# Designing a minibinder for a Turicibacter PTS sugar transporter

The target is a PTS sugar transporter from Turicibacter.

Target sequence: MRMYQIKFHSIEDVKAFVNIANHYGYEIQLQRDAYQVDAKSILGVLSLGIGVPMTVLAYTLNASALKRELTSYLI

Starting binder: MEEEIRKELQEAAKTLIKLLGDEDELELRLYKIGDDGIRKAVITIYKDGSYTFSVDDEDEYEEFKAEILTHLENAIEILRKEKQ

Predicted structure:
Amino acid sequence: MRMYQIKFHSIEDVKAFVNIANHYGYEIQLQRDAYQVDAKSILGVLSLGIGVPMTVLAYTLNASALKRELTSYLI
Amino acid sequence: MEEEIRKELQEAAKTLIKLLGDEDELELRLYKIGDDGIRKAVITIYKDGSYTFSVDDEDEYEEFKAEILTHLENAIEILRKEKQ
Repeated sequence: MRMYQIKFHSIEDVKAFVNIANHYGYEIQLQRDAYQVDAKSILGVLSLGIGVPMTVLAYTLNASALKRELTSYLI
Repeated sequence: MEEEIRKELQEAAKTLIKLLGDEDELELRLYKIGDDGIRKAVITIYKDGSYTFSVDDEDEYEEFKAEILTHLENAIEILRKEKQ
């Protein structure tokens, strides 16, 4: 499992992130505080909000492609 | 009381699905994670606005429902602002 810290600045960032997450076959979760959602679900990601730090949990041994696509959101 | 909170959750879920204007396989599954990293509660909201709800401890039931309502209301506010 790989972990990345991200933050969204707009709903457009959320839409782009969910689209990116759906490119990958492995499980990707997004967590804020005590709440965790499927990163491939736009409704789930929106329920966590925007403008706050969140953790991406990528359940794979090699997430370098995902990390490259997430560069704009990394903190 | 308890029935009223359930209605609010159902209405919030329906509003979110309506605002997204979507879709075939859209579901929300939200987990509450305990201090030990274990999932303590889950809500699943389906595209027809129905939901299922599970908590480890019934005494935490109302608290978890209130927290979920807050998350759903935040998502609704975000989606409504997109129209501005």

All structures and binding changes here are computed predictions, not measurements.

## The first strand and the second helix

Binder Leu26 grazes target Leu43, while binder His71 rests against target Tyr35 and Ser47 and hydrogen-bonds to the Ser47 backbone. Is a variant with Leu26 to Tyr and His71 to Tyr predicted to bind less well than the start? No, about as well, and the start remains the working design. Tyr26 bonds to target Ser41 and Tyr71 reaches target Arg32 and Leu48. The lost bonds to target Ser47, and from binder Glu27 to target Ser41, may offset these gains.

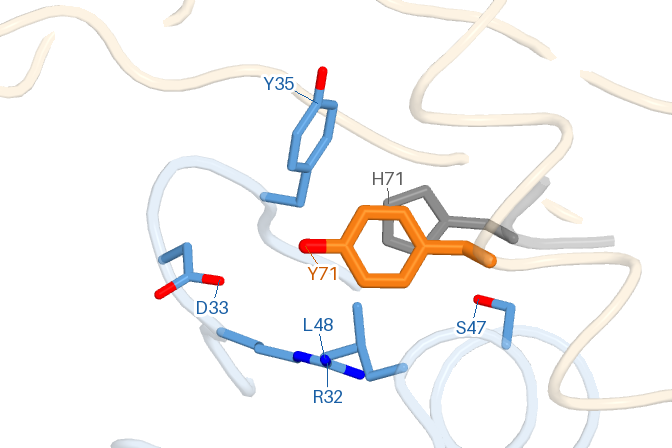
His71 to Tyr is shown with the old side chain gray, the new one orange, and target Arg32, Tyr35, Ser47 and Leu48 blue. The close-ups each come from a single predicted structure, whose polar contacts are dashed; the discussion ignores those that don't recur across predictions.

Binder Arg29 brushes target Gln36, Val37 and Asp38. What does Arg29 to Lys, paired with His71 to Leu beside target Tyr35 and Ser47, do to binding? It strengthens predicted binding, and both mutations join the working design. Lys29 stays peripheral, and Leu71 keeps only the Tyr35 contact. A nonpolar side chain may suit that ring, but neither mutation is tested alone.

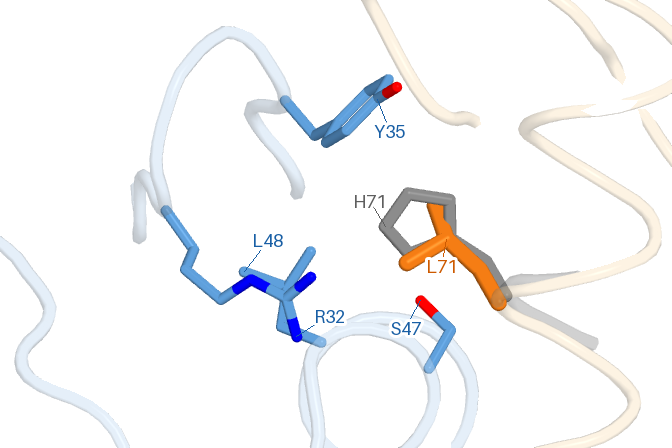
His71 to Leu is shown with target Arg32, Tyr35, Ser47 and Leu48.

Binder Leu28 sits against target Leu43 and Gly44. True or false: would Leu28 to Lys boost affinity? False; predicted affinity falls sharply, so leucine stays. Lys28 still meets Leu43 but loses Gly44. Placing a charge on this nonpolar patch probably costs more than a new salt bridge between binder Glu82 and target Lys15 repays.

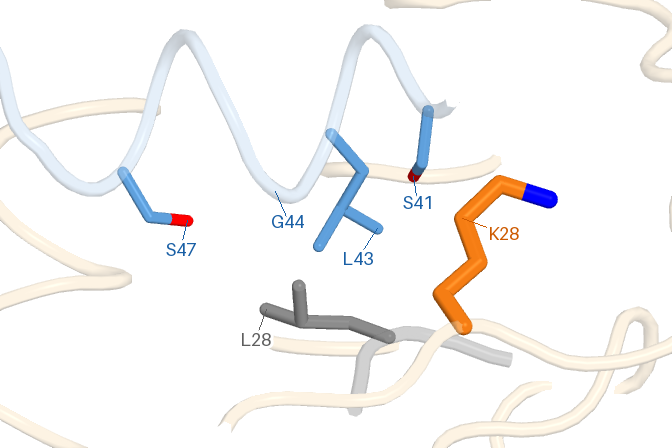
Leu28 to Lys is shown with target Ser41, Leu43, Gly44 and Ser47.

Binder Arg39, on the second strand, forms a salt bridge with target Glu27 and a hydrogen bond with target Gln36. Does Arg39 to Met improve binding? No, it makes modelled binding worse and is dropped. Methionine finds no lasting partner, and binder Ile33 stops leaning on target Ala34. The missing polar interactions are the likely cause.

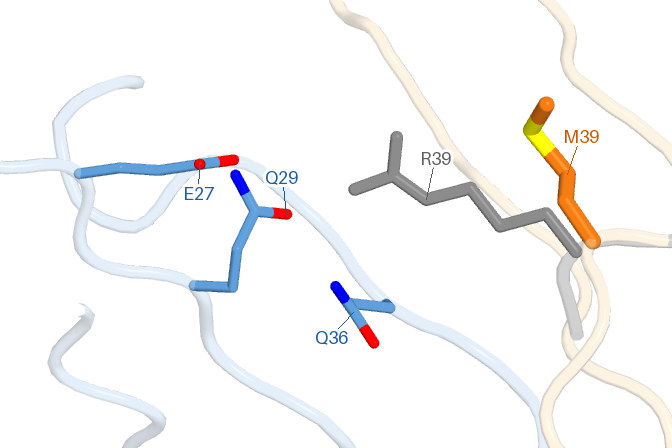
Arg39 to Met is shown with target Glu27, Gln29 and Gln36.

Binder Leu28 touches target Leu43 and Gly44, binder Leu30 touches target Tyr35 and Val37, and binder Leu79 touches target Leu46. Do Leu28 to Tyr, Leu30 to His and Leu79 to Tyr give a variant expected to bind less well? Yes, far less well, and the leucines stay. The binder can no longer be placed reliably on the target. Bulkier, more polar rings may fit these surfaces poorly, though none can be singled out.

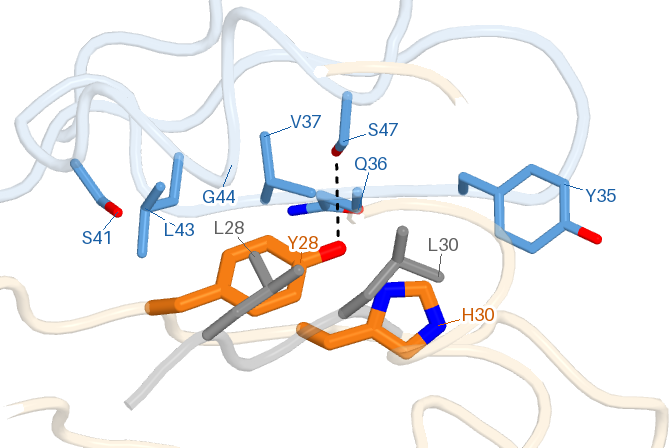
Leu28 to Tyr and Leu30 to His are shown with target Tyr35, Val37, Leu43 and Gly44.

## The strand pairing and its surroundings

Binder Phe64, in the second helix, has no stable contact with the target. What does Phe64 to Asp do to binding? It strengthens computed binding and is carried forward. Asp64 makes no stable contact either, but the pose shifts. Binder Lys29 pairs backbones with target Asp38, and binder Tyr31 bonds to target Glu27, while binder Ile33 loses its backbone bond to target Ala34. The benefit seems indirect, and the contacts do not clearly explain it.

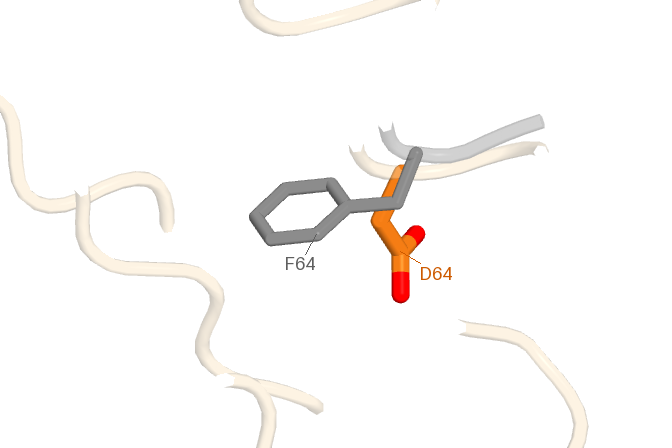
Phe64 to Asp is shown with the old binder laid onto the new pose and no target residue close enough to draw.

Binder Lys14 and Glu25 lack lasting target contacts, while binder Leu28 covers target Leu43 and Gly44. True or false: would Lys14 to Glu, Glu25 to Asp and Leu28 to Met raise affinity? False; predicted affinity drops steeply, and the set is discarded. Met28 keeps both of leucine's contacts, but the two hydrogen bonds gained in the previous step disappear. This step cannot show which mutation is responsible.

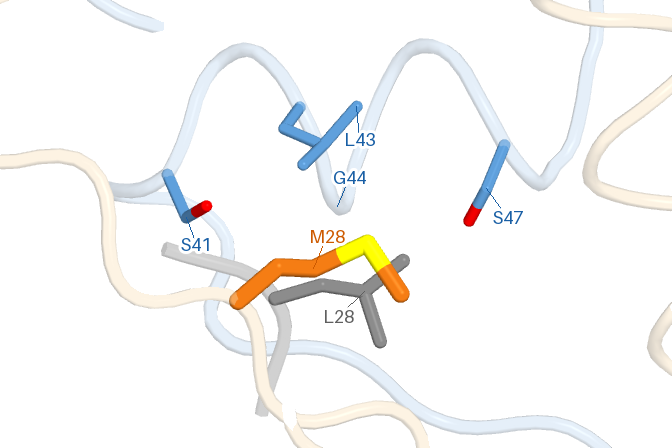
Leu28 to Met is shown with target Ser41, Leu43, Gly44 and Ser47.

Binder Leu30 lies against target Tyr35, and binder Ile33 now only skims target Gln36. Do Leu30 to Phe and Ile33 to Val improve binding? No, predicted binding worsens, and neither is kept. Both new residues retain the old partners, and binder Glu27 gains a backbone hydrogen bond to target Ser41, so the contacts leave the decline unexplained.

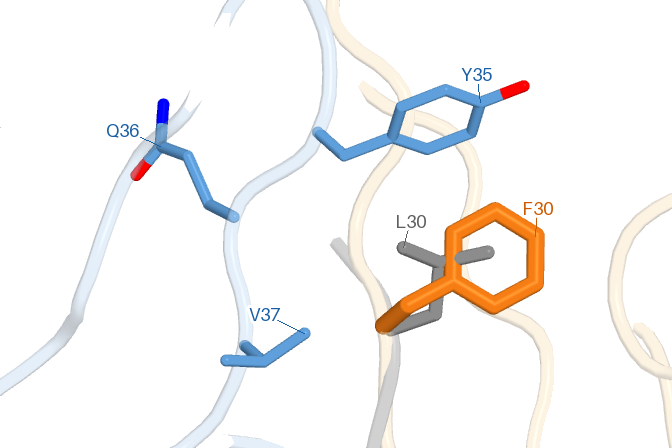
Leu30 to Phe is shown with target Tyr35, Gln36 and Val37.

Binder Glu25 sits in the first strand without a regular target partner. Is a variant with only Glu25 to Asp predicted to bind less well than the working design? Yes, much less well, so glutamate stays. Asp25 has no partner either, yet binder Lys29 and Tyr31 again lose their bonds to target Asp38 and Glu27. The shorter side chain may disturb the strand, since aspartate generally favors strands less. This mutation could account for the earlier triple's decline.

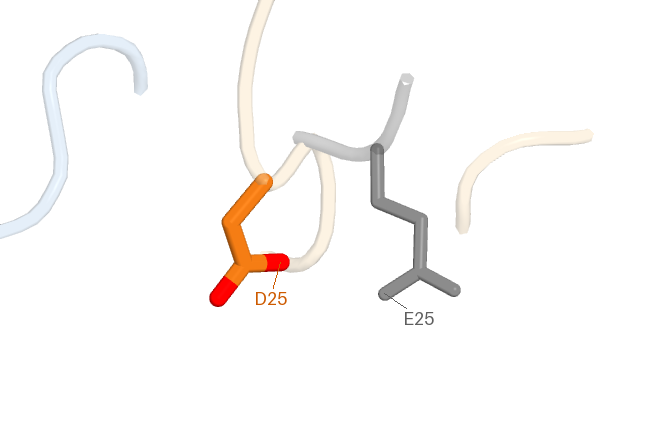
Glu25 to Asp is shown with no target residue close enough to draw.

Binder Glu23, in a loop, grazes target Ile42, while binder Leu30 and Leu79 rest on target Tyr35 and Leu46, respectively. What do Glu23 to Arg, Leu30 to Arg and Leu79 to Met do to binding? Nothing notable; modelled binding holds steady, and the working design is unchanged. Arg23 settles against Ile42, Arg30 leaves Tyr35, and Met79 keeps Leu46. Gain and loss may cancel.

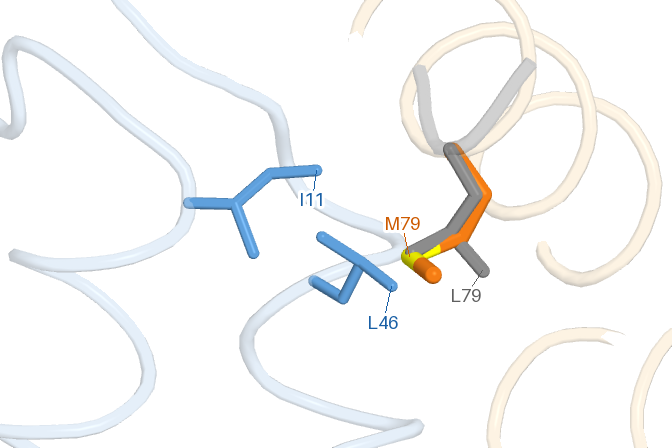
Leu79 to Met is shown with target Ile11 and Leu46.

Binder Tyr31 lies across target Gln29, Gln36, Val37 and Asp38, bonds to target Glu27 and pairs backbones with Gln36. True or false: would Tyr31 to Met, with Leu28 to Val over target Leu43 and Gly44, boost affinity? False; expected affinity goes down, and both are dropped. Val28 keeps its partners, but Met31 retains only the backbone bond. Losing tyrosine's broad ring and hydroxyl is a plausible cause, though the smaller valine may contribute.

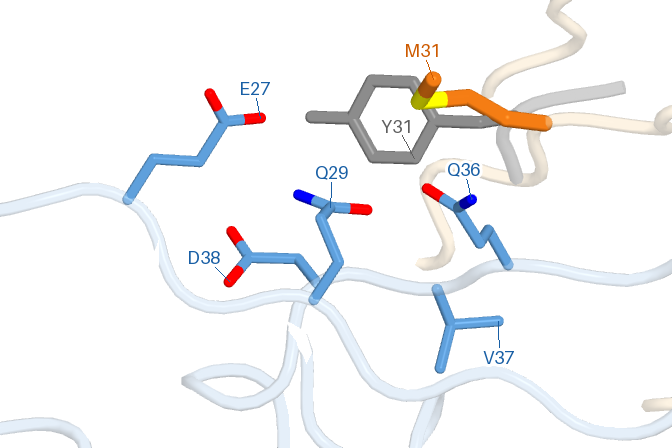
Tyr31 to Met is shown with target Glu27, Gln29, Gln36, Val37 and Asp38.

## Around the target's helices

Binder Met1 and Thr70 make no sustained target contact, and binder Leu28 still meets target Leu43 and Gly44. Do Met1 to Ser, Leu28 to Met and Thr70 to Lys improve binding? Yes, predicted binding improves, and all three enter the working design. Met28 additionally reaches target Val37 and Ser47, so its long, flexible side chain may fill the patch better, although its effect is not isolated. Binder Ile33 regains its backbone bond to target Ala34. The bonds to target Asp38 and Glu27 vanish here too, so their loss alone is unlikely to explain the Asp25 result.

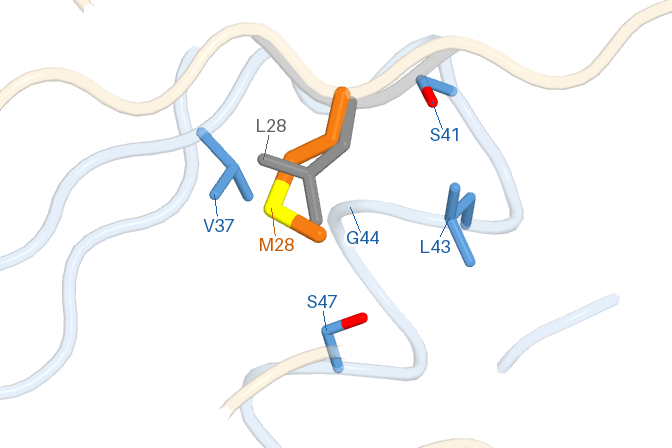
Leu28 to Met is shown with target Val37, Leu43, Gly44 and Ser47.

Binder Leu71 touches target Ser47, binder Ala75 touches target Leu46 and Ser47, and binder Ile78 touches target Ile11, Leu46 and Gly49. With Leu71 to Tyr, Ala75 to Gln and Ile78 to Ser, is the variant predicted to bind less well? Yes, by a wide margin, and none is retained. No dependable bound arrangement emerges. Glutamine may crowd a tight spot while serine removes nonpolar surface. Tyr71, tolerated in an earlier pair, is a less obvious suspect.

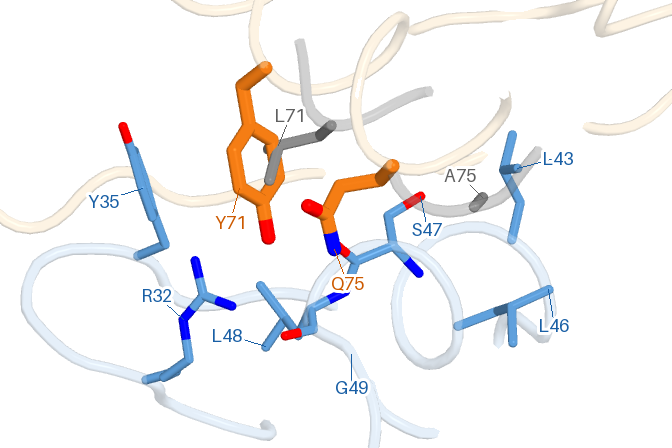
Ala75 to Gln and Leu71 to Tyr are laid onto the earlier design's pose, beside target Tyr35, Leu43, Leu46 and Ser47.

Binder Leu26 now rests against target Leu43. What does Leu26 to Pro do to binding? It weakens computed binding, so leucine stays. Pro26 loses that contact, and neighboring binder Glu27 loses its backbone bond to target Ser41. Proline restricts the backbone and lacks an amide hydrogen, which probably distorts the strand.

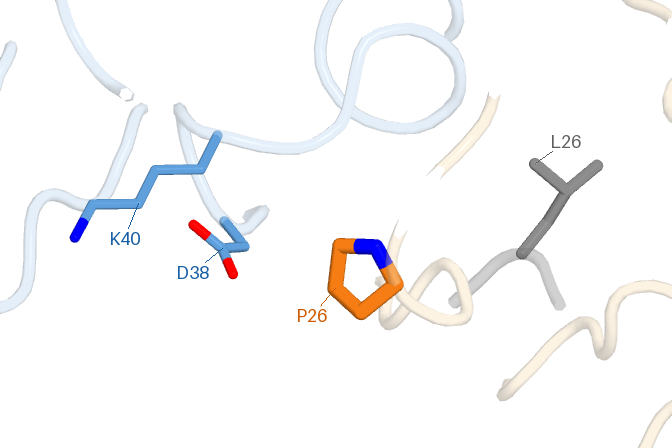
Leu26 to Pro is shown with target Asp38 and Lys40, with the old binder laid onto the new pose.

Binder Leu72 contacts target Leu43, and binder Leu79 contacts target Leu46. True or false: would Leu72 to Val and Leu79 to Glu increase affinity? False; predicted affinity falls, and the pair is set aside. Val72 hardly reaches Leu43, which also loses binder Leu16, and Glu79 trades Leu46 for target Ile11. Thinner nonpolar cover over the two target leucines is the likely reason.

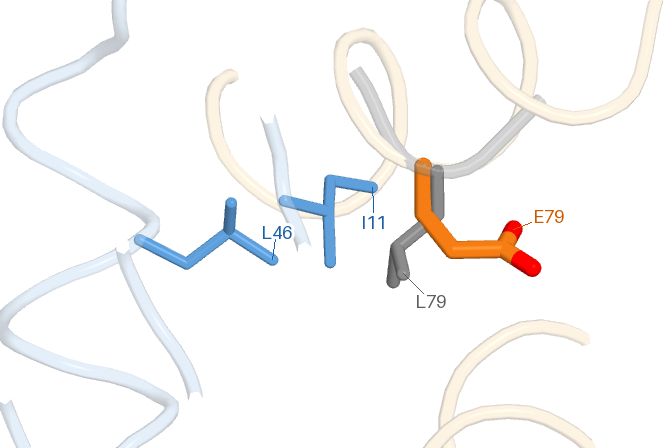
Leu79 to Glu is shown with target Ile11 and Leu46.

Binder Ile78 nestles among target Ile11, Leu46 and Gly49, whereas binder Lys14 and Arg80 have no consistent target partners. Do Lys14 to Glu, Ile78 to Ala and Arg80 to Lys improve binding? No, they make modelled binding far worse, and the working design stands. Ala78 only brushes target Ile11 and Ile50. Lost nonpolar bulk probably matters, but the other mutations cannot be ruled out.

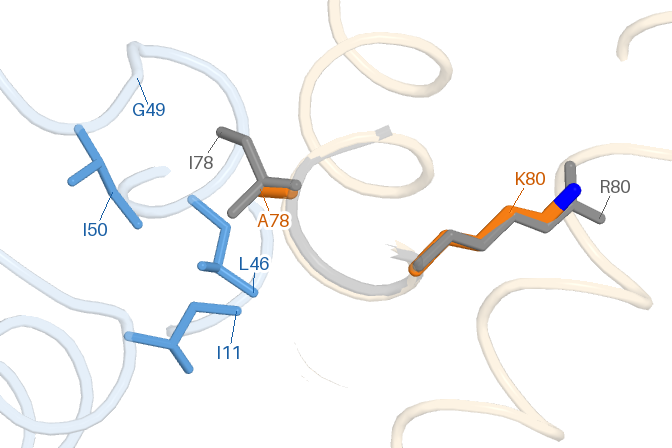
Ile78 to Ala and Arg80 to Lys are shown with target Ile11, Leu46, Gly49 and Ile50.

## The whole interface

The best design carries Met1 to Ser, Leu28 to Met, Arg29 to Lys, Phe64 to Asp, Thr70 to Lys and His71 to Leu. It is predicted to bind far better than the start, with a confidently modelled interface.

Final binder: SEEEIRKELQEAAKTLIKLLGDEDELEMKLYKIGDDGIRKAVITIYKDGSYTFSVDDEDEYEEDKAEILKLLENAIEILRKEKQ

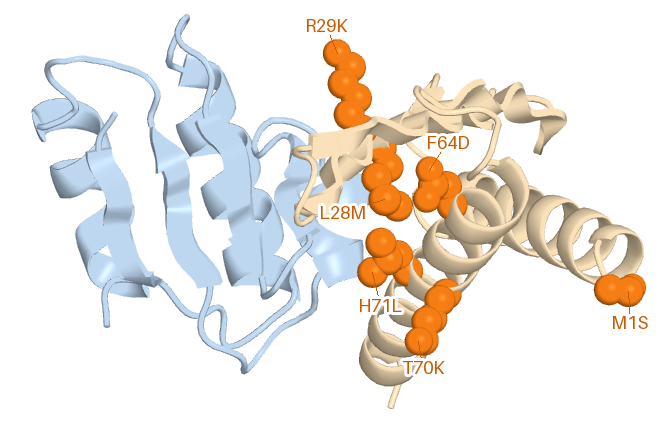
The final complex is shown with the target pale blue, the binder pale orange and the side chains that differ from the start as orange spheres.

The predictions favor nonpolar cover over the target helix around Leu43 and Leu46. On the binder, that means methionine or leucine at 28, leucines at 16, 26, 71 and 72, a small residue at 75, isoleucine at 78, and leucine or methionine at 79.

They also favor backbone pairing of binder Tyr31 and Ile33 with target Gln36 and Ala34, while binder Leu30, Lys32 and Glu67 engage target Tyr35. Binder Arg39 is preferred to methionine, although its contacts do not persist in the final model. Binder positions without direct contacts count too, with glutamate preferred to aspartate at 25 and aspartate to phenylalanine at 64.

The predictions argue against lysine at 28 and proline at 26. Less certainly, because the mutations come in groups, they also disfavor removing the ring at 31, enlarging 75, shrinking 72 or 78, and placing a negative charge at 79.